The target is preprotein translocase subunit SecB from Microlunatus phosphovorus.

Target sequence: MPLSWEIDENLSANVDDEPTFVIDGEYEVRIFQELEDDGGNRKDIAEVSLNVGALYELPDGETGAGTYEEAEVAAFTHTTARLALYPYVRALVADMTVRLGLPGLLLPTMRVQIAAPAETSD

Starting minibinder: MILSVTILTLVRVRLADGEVYYRAVGYHFRREREDGRDRIRASEREVDVDFEGLSPAQQKVFDAFERIRQ

This is the structural model for those sequences.
Amino acid sequence: MPLSWEIDENLSANVDDEPTFVIDGEYEVRIFQELEDDGGNRKDIAEVSLNVGALYELPDGETGAGTYEEAEVAAFTHTTARLALYPYVRALVADMTVRLGLPGLLLPTMRVQIAAPAETSD
Amino acid sequence: MILSVTILTLVRVRLADGEVYYRAVGYHFRREREDGRDRIRASEREVDVDFEGLSPAQQKVFDAFERIRQ
């Protein structure tokens, strides 16, 4: 029977007074099988909890929260950092499922909005 | 301009029978300027599950993971 999954993502950023910038990507992947014989019941297989974090070192004089606005930090986190971290999530989930004797689970590639400006407000 | 990136990954898998498995891997990427050109130097190594021997950069990333470890 094929595997099913659900995934939750939470990205956060920590900026301090040092010339560093930390992004934490938290992912929760729940893996299960739907049991057709039991009318829609499911069999839980595994829960994969991931932290994928990155520390960026900046040049001296470009420091901390006082240097960048919250909107700039959020934009970097949501776009650049997210795109950089997600491949690690794909690789780790596939690797761990195979190492544990499960069918390898390869998550889909991340969707990229290329020509979508600001979303509709409200 | 970004000078370097240190990445730390931590994975915990809980199986249906309650067994738990961990894996941690560290990566480091550094921009180097040589003869007027940029180069990327990269390294990768496994990190012990007891998280000993982390570099200072890895330690800062690991400290940010506090929510998962709880």
């Amino acid at each position: 029977m094929p595997l099913s999954w659900e995934i939750d993502e939470n990205l956060s950023a920590n900026v301090d007074d040092e010339p560093t910038f930390v992004i934490d990507g938290e992912y929760e992947v729940r893996i299960f099988q739907e049991l057709e014989d039991d009318g829609g019941n499911r069999k839980d297989i595994a829960e994969v909890s991931l932290n994928v974090g990155a520390l960026y070192e900046l040049p001296d004089g470009e420091t901390g929260a006082g240097t960048y606005e919250e909107a700039e930090v959020a934009a970097f986190t949501h776009t650049t950092a997210r795109l950089a971290l997600y491949p690690y999530v794909r690789a780790l989930v596939a690797d761990m499922t195979v190492r544990l004797g499960l069918p390898g689970l390869l998550l889909p590639t991340m969707r990229v909005q290329i020509a979508a400006p600001a979303e509709t407000s409200d | 301009m970004i000078l370097s990136v240190t990445i730390l990954t931590l994975v915990r898998v809980r199986l249906a029978d309650g067994e738990v498995y961990y894996r941690a891997v560290g990566y480091h990427f550094r921009r180097e300027r040589e003869d007027g050109r940029d180069r990327i130097r990269a390294s990768e190594r496994e990190v012990d599950v007891d998280f000993e021997g982390l570099s200072p950069a890895q330690q800062k990333v690991f400290d940010a993971f506090e929510r998962i470890r709880q």

Every structure and effect described here is a computed prediction, untested by experiment.

The first candidate combines R12->P, R14->K and Y21->L, and predicted affinity decreases sharply. In the starting binder, R12 and R14 make backbone hydrogen bonds to the target's strand at S49 and E47, while Y21 rests against the target's L100. The variant cannot be placed reliably. Proline lacks the amide hydrogen needed for strand pairing, making it the likeliest culprit, though the swaps are not separated.

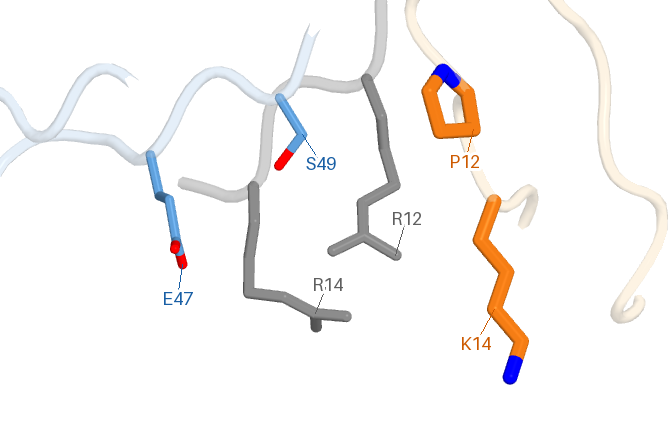
R12->P and R14->K near target E47 and S49, laid onto the earlier pose, with old side chains gray, new ones orange and target residues blue. These views use one predicted model apiece and draw its polar contacts as dashes; the description keeps to bonds found in a majority of the models.

With V11->W, L15->F and F29->W, the binder is far less likely to bind, by the model. Its V11 sits against target L50 and L92, whereas L15 only grazes I45, A46 and L100, and F29 grazes Y88. No dependable pose emerges. All three side chains grow, and crowding at position 11 is a plausible cause.

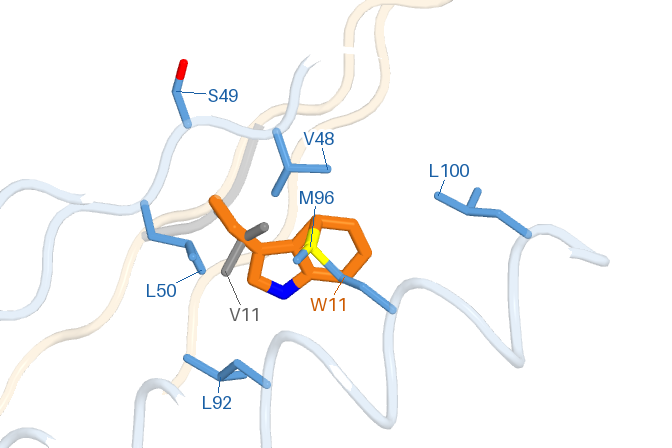
V11->W with target V48, S49, L50, L92, M96 and L100.

K60->A alone decreases predicted affinity. From a binder loop, the lysine forms salt bridges with target D16 and E18, hydrogen-bonds to T20 and leans on L55. Alanine has neither the charge nor the reach, and the pose becomes uncertain, suggesting that this lysine anchors the loop.

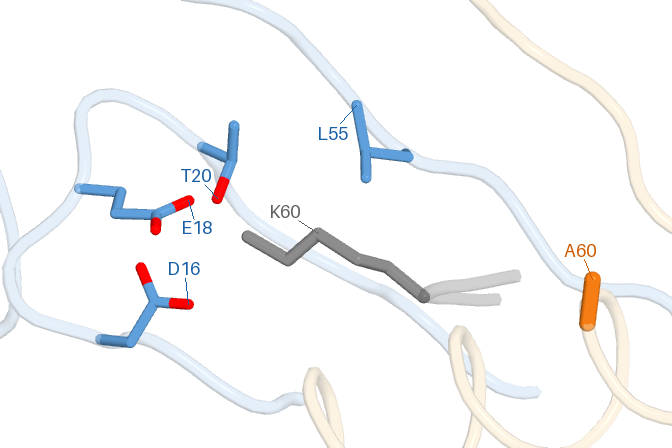
K60->A laid onto the earlier pose, with target D16, E18, T20 and L55.

T9->I increases predicted affinity. The threonine, in the binder's first strand, meets target V52, Y88 and L92, where a strand and a helix form a hydrophobic surface. Isoleucine keeps these contacts and also reaches L50. It retains the branched shape that favors strands while replacing a hydroxyl with hydrocarbon, which probably suits these neighbors better. This candidate becomes the parent sequence.

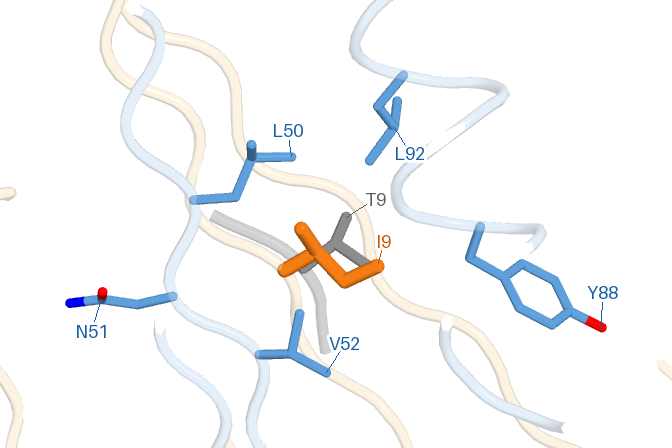
T9->I with target L50, N51, V52, Y88 and L92.

The model rates V61->T less likely to bind. The binder's loop valine lies against target V22, G53, A54 and L55, but threonine holds no lasting contact, and neighboring K60 loses its salt bridges to target D16 and E18. Since the side chains are similar in shape, the added polarity is the probable trouble.

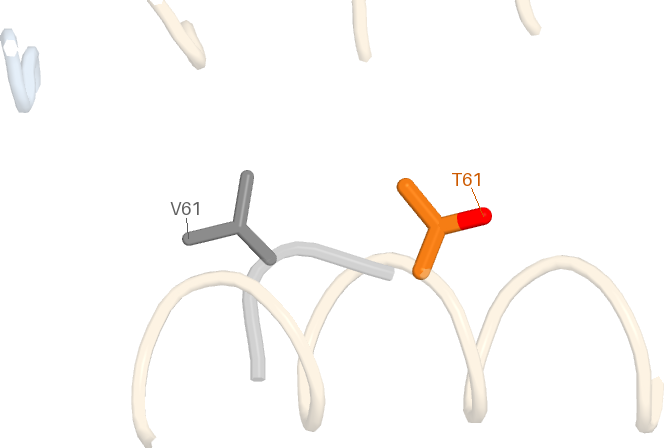
V61->T, with the old binder laid onto the new pose.

For S4->L, R14->V and I68->A together, predicted affinity increases. Binder position 4 trades its hydrogen bonds with target E57 for nonpolar contact with Y56, and the adjacent binder V5 gains a backbone bond to target L55. V14 gives up arginine's salt bridge to target E47 but keeps the backbone pairing. Position 68 has no persistent contact before or after. Leucine against an aromatic ring is an attractive explanation, but no swap can be credited individually. All three enter the parent sequence.

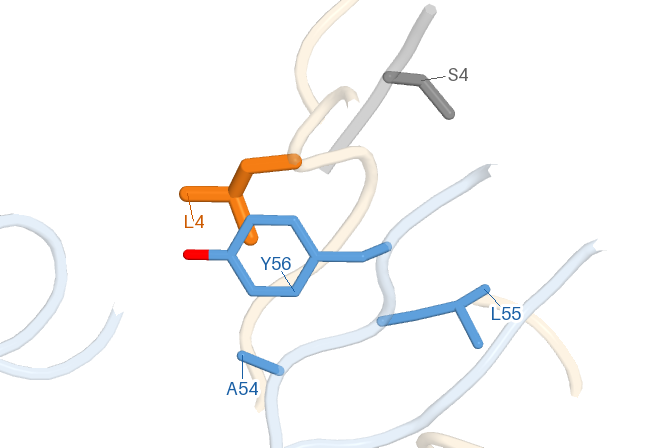
S4->L with target A54, L55 and Y56, the old binder laid onto the new pose.

Predicted affinity decreases with V14->W. The backbone bond to target E47 survives, but the large ring finds no new partner. Nearby, binder R12 and F51 lose side-chain contact with target S49, possibly because the added bulk disturbs this stretch.

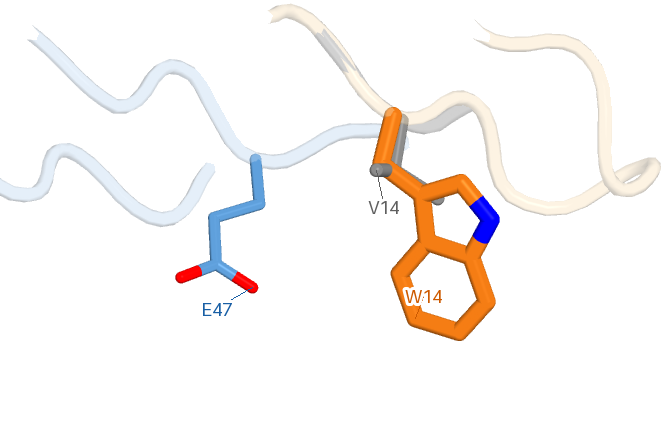
V14->W beside target E47.

A candidate carrying I2->L, R12->N and F29->I is less likely to bind, by the model. At binder position 2, leucine keeps target F21, L58 and F76 but loses Y56. N12 retains the backbone bond to target S49 without arginine's additional contacts there, and I29 still touches target Y88. Binder F51 also lets go of target S49 and N51. Any of these losses could contribute.

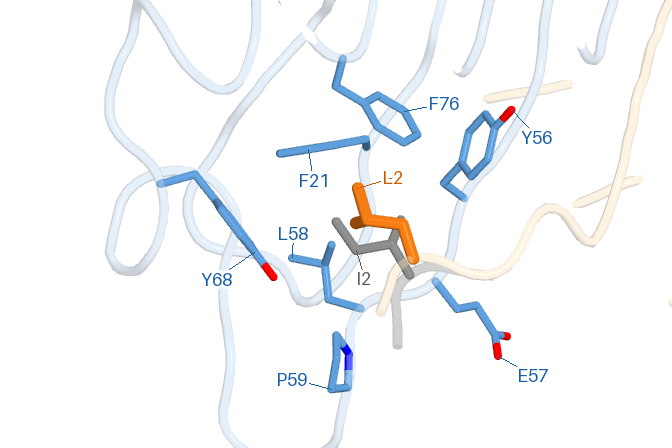
I2->L with target F21, Y56, E57, L58, P59, Y68 and F76.

Q58->S also decreases predicted affinity. The binder's glutamine only brushes target D24, N51, V52 and G53; the shorter serine makes no consistent contact, and binder A57 loses target N14. Glutamine may help seat the loop, although such light contacts explain little.

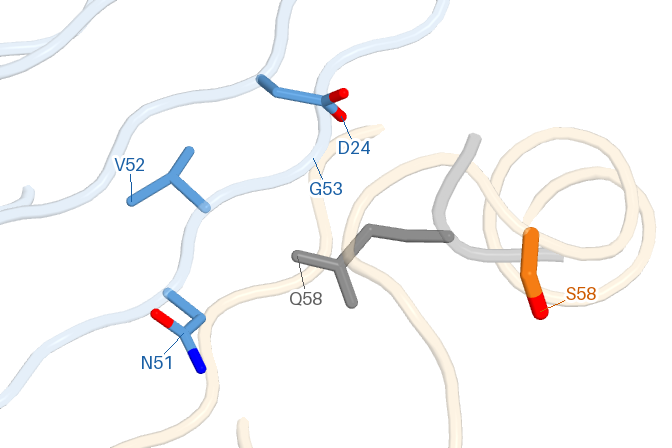
Q58->S with target D24, N51, V52 and G53.

Combining L10->P, R23->E and Q58->I brings a steep decrease in predicted affinity. In the parent sequence, L10 pairs through its backbone with target N51, R23 forms a salt bridge with D95 and lies against M96, and Q58 is peripheral. The model finds no convincing placement for the variant. Proline would interrupt the pairing, and glutamate would face the like-charged D95, perhaps outweighing any attraction to the target's R99. Their shares cannot be distinguished.

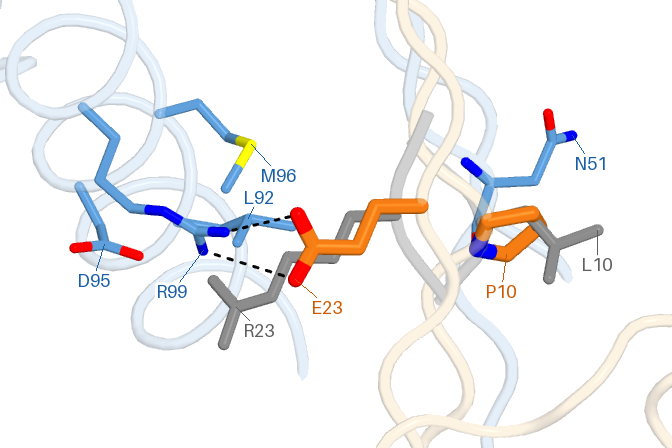
R23->E and L10->P with target N51, L92, D95, M96 and R99.

I7->W makes the binder much less likely to bind, by the model. Isoleucine contacts L85 and Y88 on the target's helix, and tryptophan keeps both while adding A54 and A84. Further along, however, binder R12 and F51 lose side-chain contact with target S49. The ring may be too bulky to sit between strand and helix without strain, so more contact need not mean a better fit.

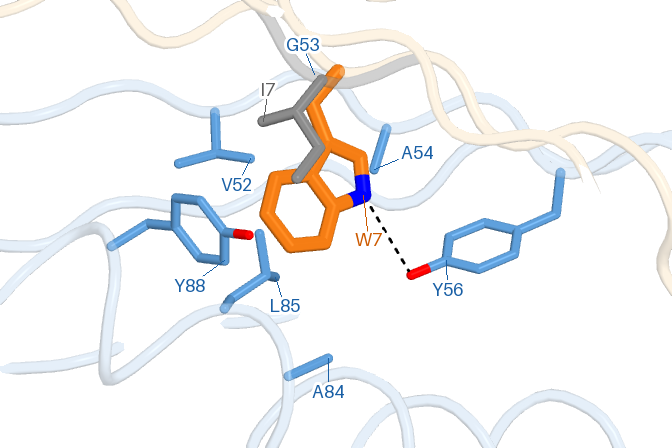
I7->W with target V52, G53, A54, Y56, A84, L85 and Y88.

When I9->T, R23->K and A64->I are made together, predicted affinity decreases. Threonine at binder position 9 keeps target V52 and L92 but loses L50 and Y88. K23 reproduces arginine's contacts, including the bridge to target D95, and I64 reaches target N14 and V22 where alanine only skimmed L55. Given the earlier gain from T9->I alone, its reversal is the likeliest cause.

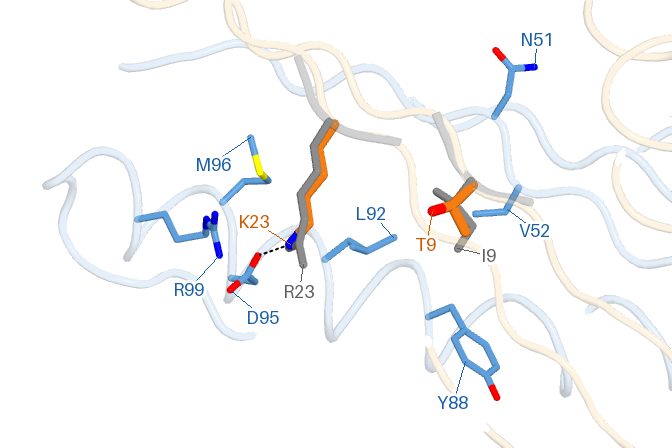
I9->T and R23->K with target N51, V52, Y88, L92, D95, M96 and R99.

Y21->N leaves the binder less likely to bind, by the model. Both residues touch target L100 from the binder's second strand, but a small polar amide presumably covers a leucine less well than an aromatic ring does. Binder R12 again loses its side-chain hold on target S49.

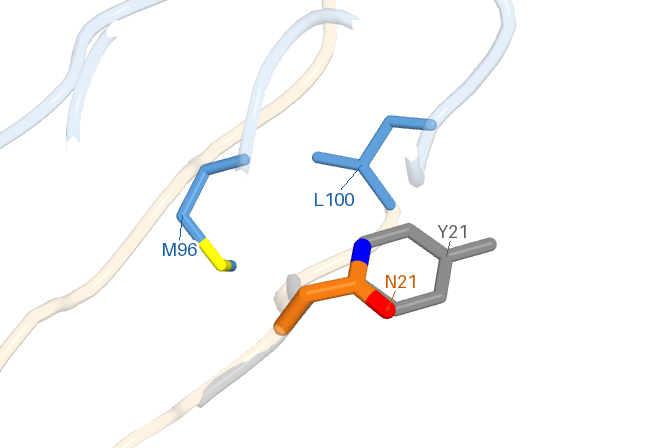
Y21->N with target M96 and L100.

With L10->F, predicted affinity decreases. Either residue bonds through its backbone to target N51, and the ring adds no contact of its own. Binder R12 loses its side-chain bond to target S49, but that happens with swaps at scattered positions and says little about this one.

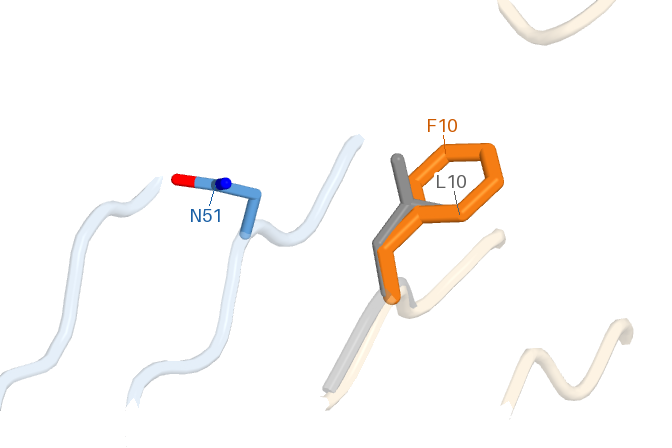
L10->F beside target N51.

The swap E46->H decreases predicted affinity as well. Glutamate, in the binder's third strand, sits just within reach of target R99, while histidine makes no stable contact. A weak charge attraction may be lost. Binder I9 also slips from target L50, so the cause is unclear.

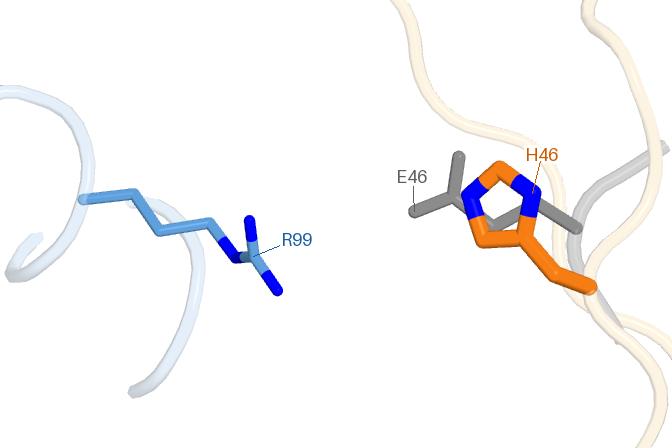
E46->H near target R99.

L3->Y leaves predicted affinity essentially unchanged. Both residues make the same backbone bond to target E57, so the side chain seems to matter little here. The parent sequence keeps leucine.

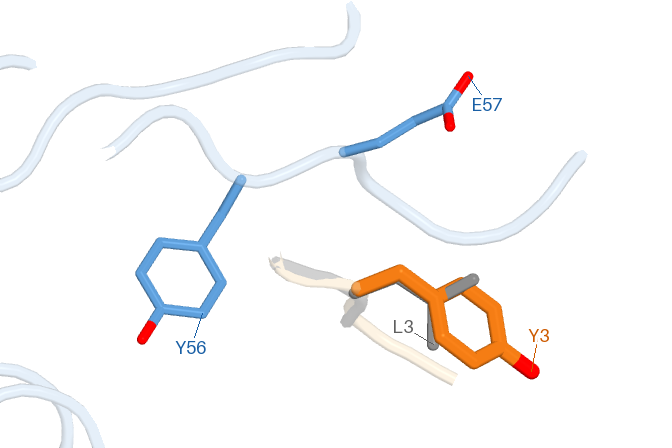
L3->Y with target Y56 and E57.

The best design therefore carries S4->L, T9->I, R14->V and I68->A. By the model, it is far more likely to bind than the starting sequence, and its interface is placed with confidence.

Final sequence: MILLVTILILVRVVLADGEVYYRAVGYHFRREREDGRDRIRASEREVDVDFEGLSPAQQKVFDAFERARQ

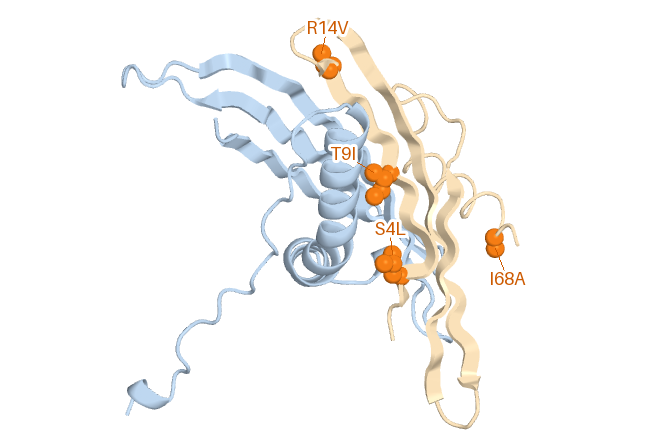
The final complex, with the target pale blue, the binder pale orange and side chains that differ from the start as orange spheres.

For this target, the predictions favor a binder strand that pairs backbone to backbone with the target's strand from I45 to E57. Along it they favor medium-sized hydrophobic side chains: binder I7 against target L85 and Y88, I9 against L50, V52, Y88 and L92, and V11 and V13 toward L50, V48, M96 and L100. Isoleucine over threonine at position 9 is the best-supported gain. Binder I2 and L4 cover target Y56, though neither was varied alone.

Around that strand, the predictions favor an aromatic residue at binder position 21 against target L100, lysine at 60 for target D16 and E18, nonpolar valine at 61, and the existing Q58 and E46. A positive charge at 23 appears to suit target D95. They argue against proline in the paired strand, large rings at positions 7, 10, 14 and probably 11, and polar replacements at 9, 21 and 61.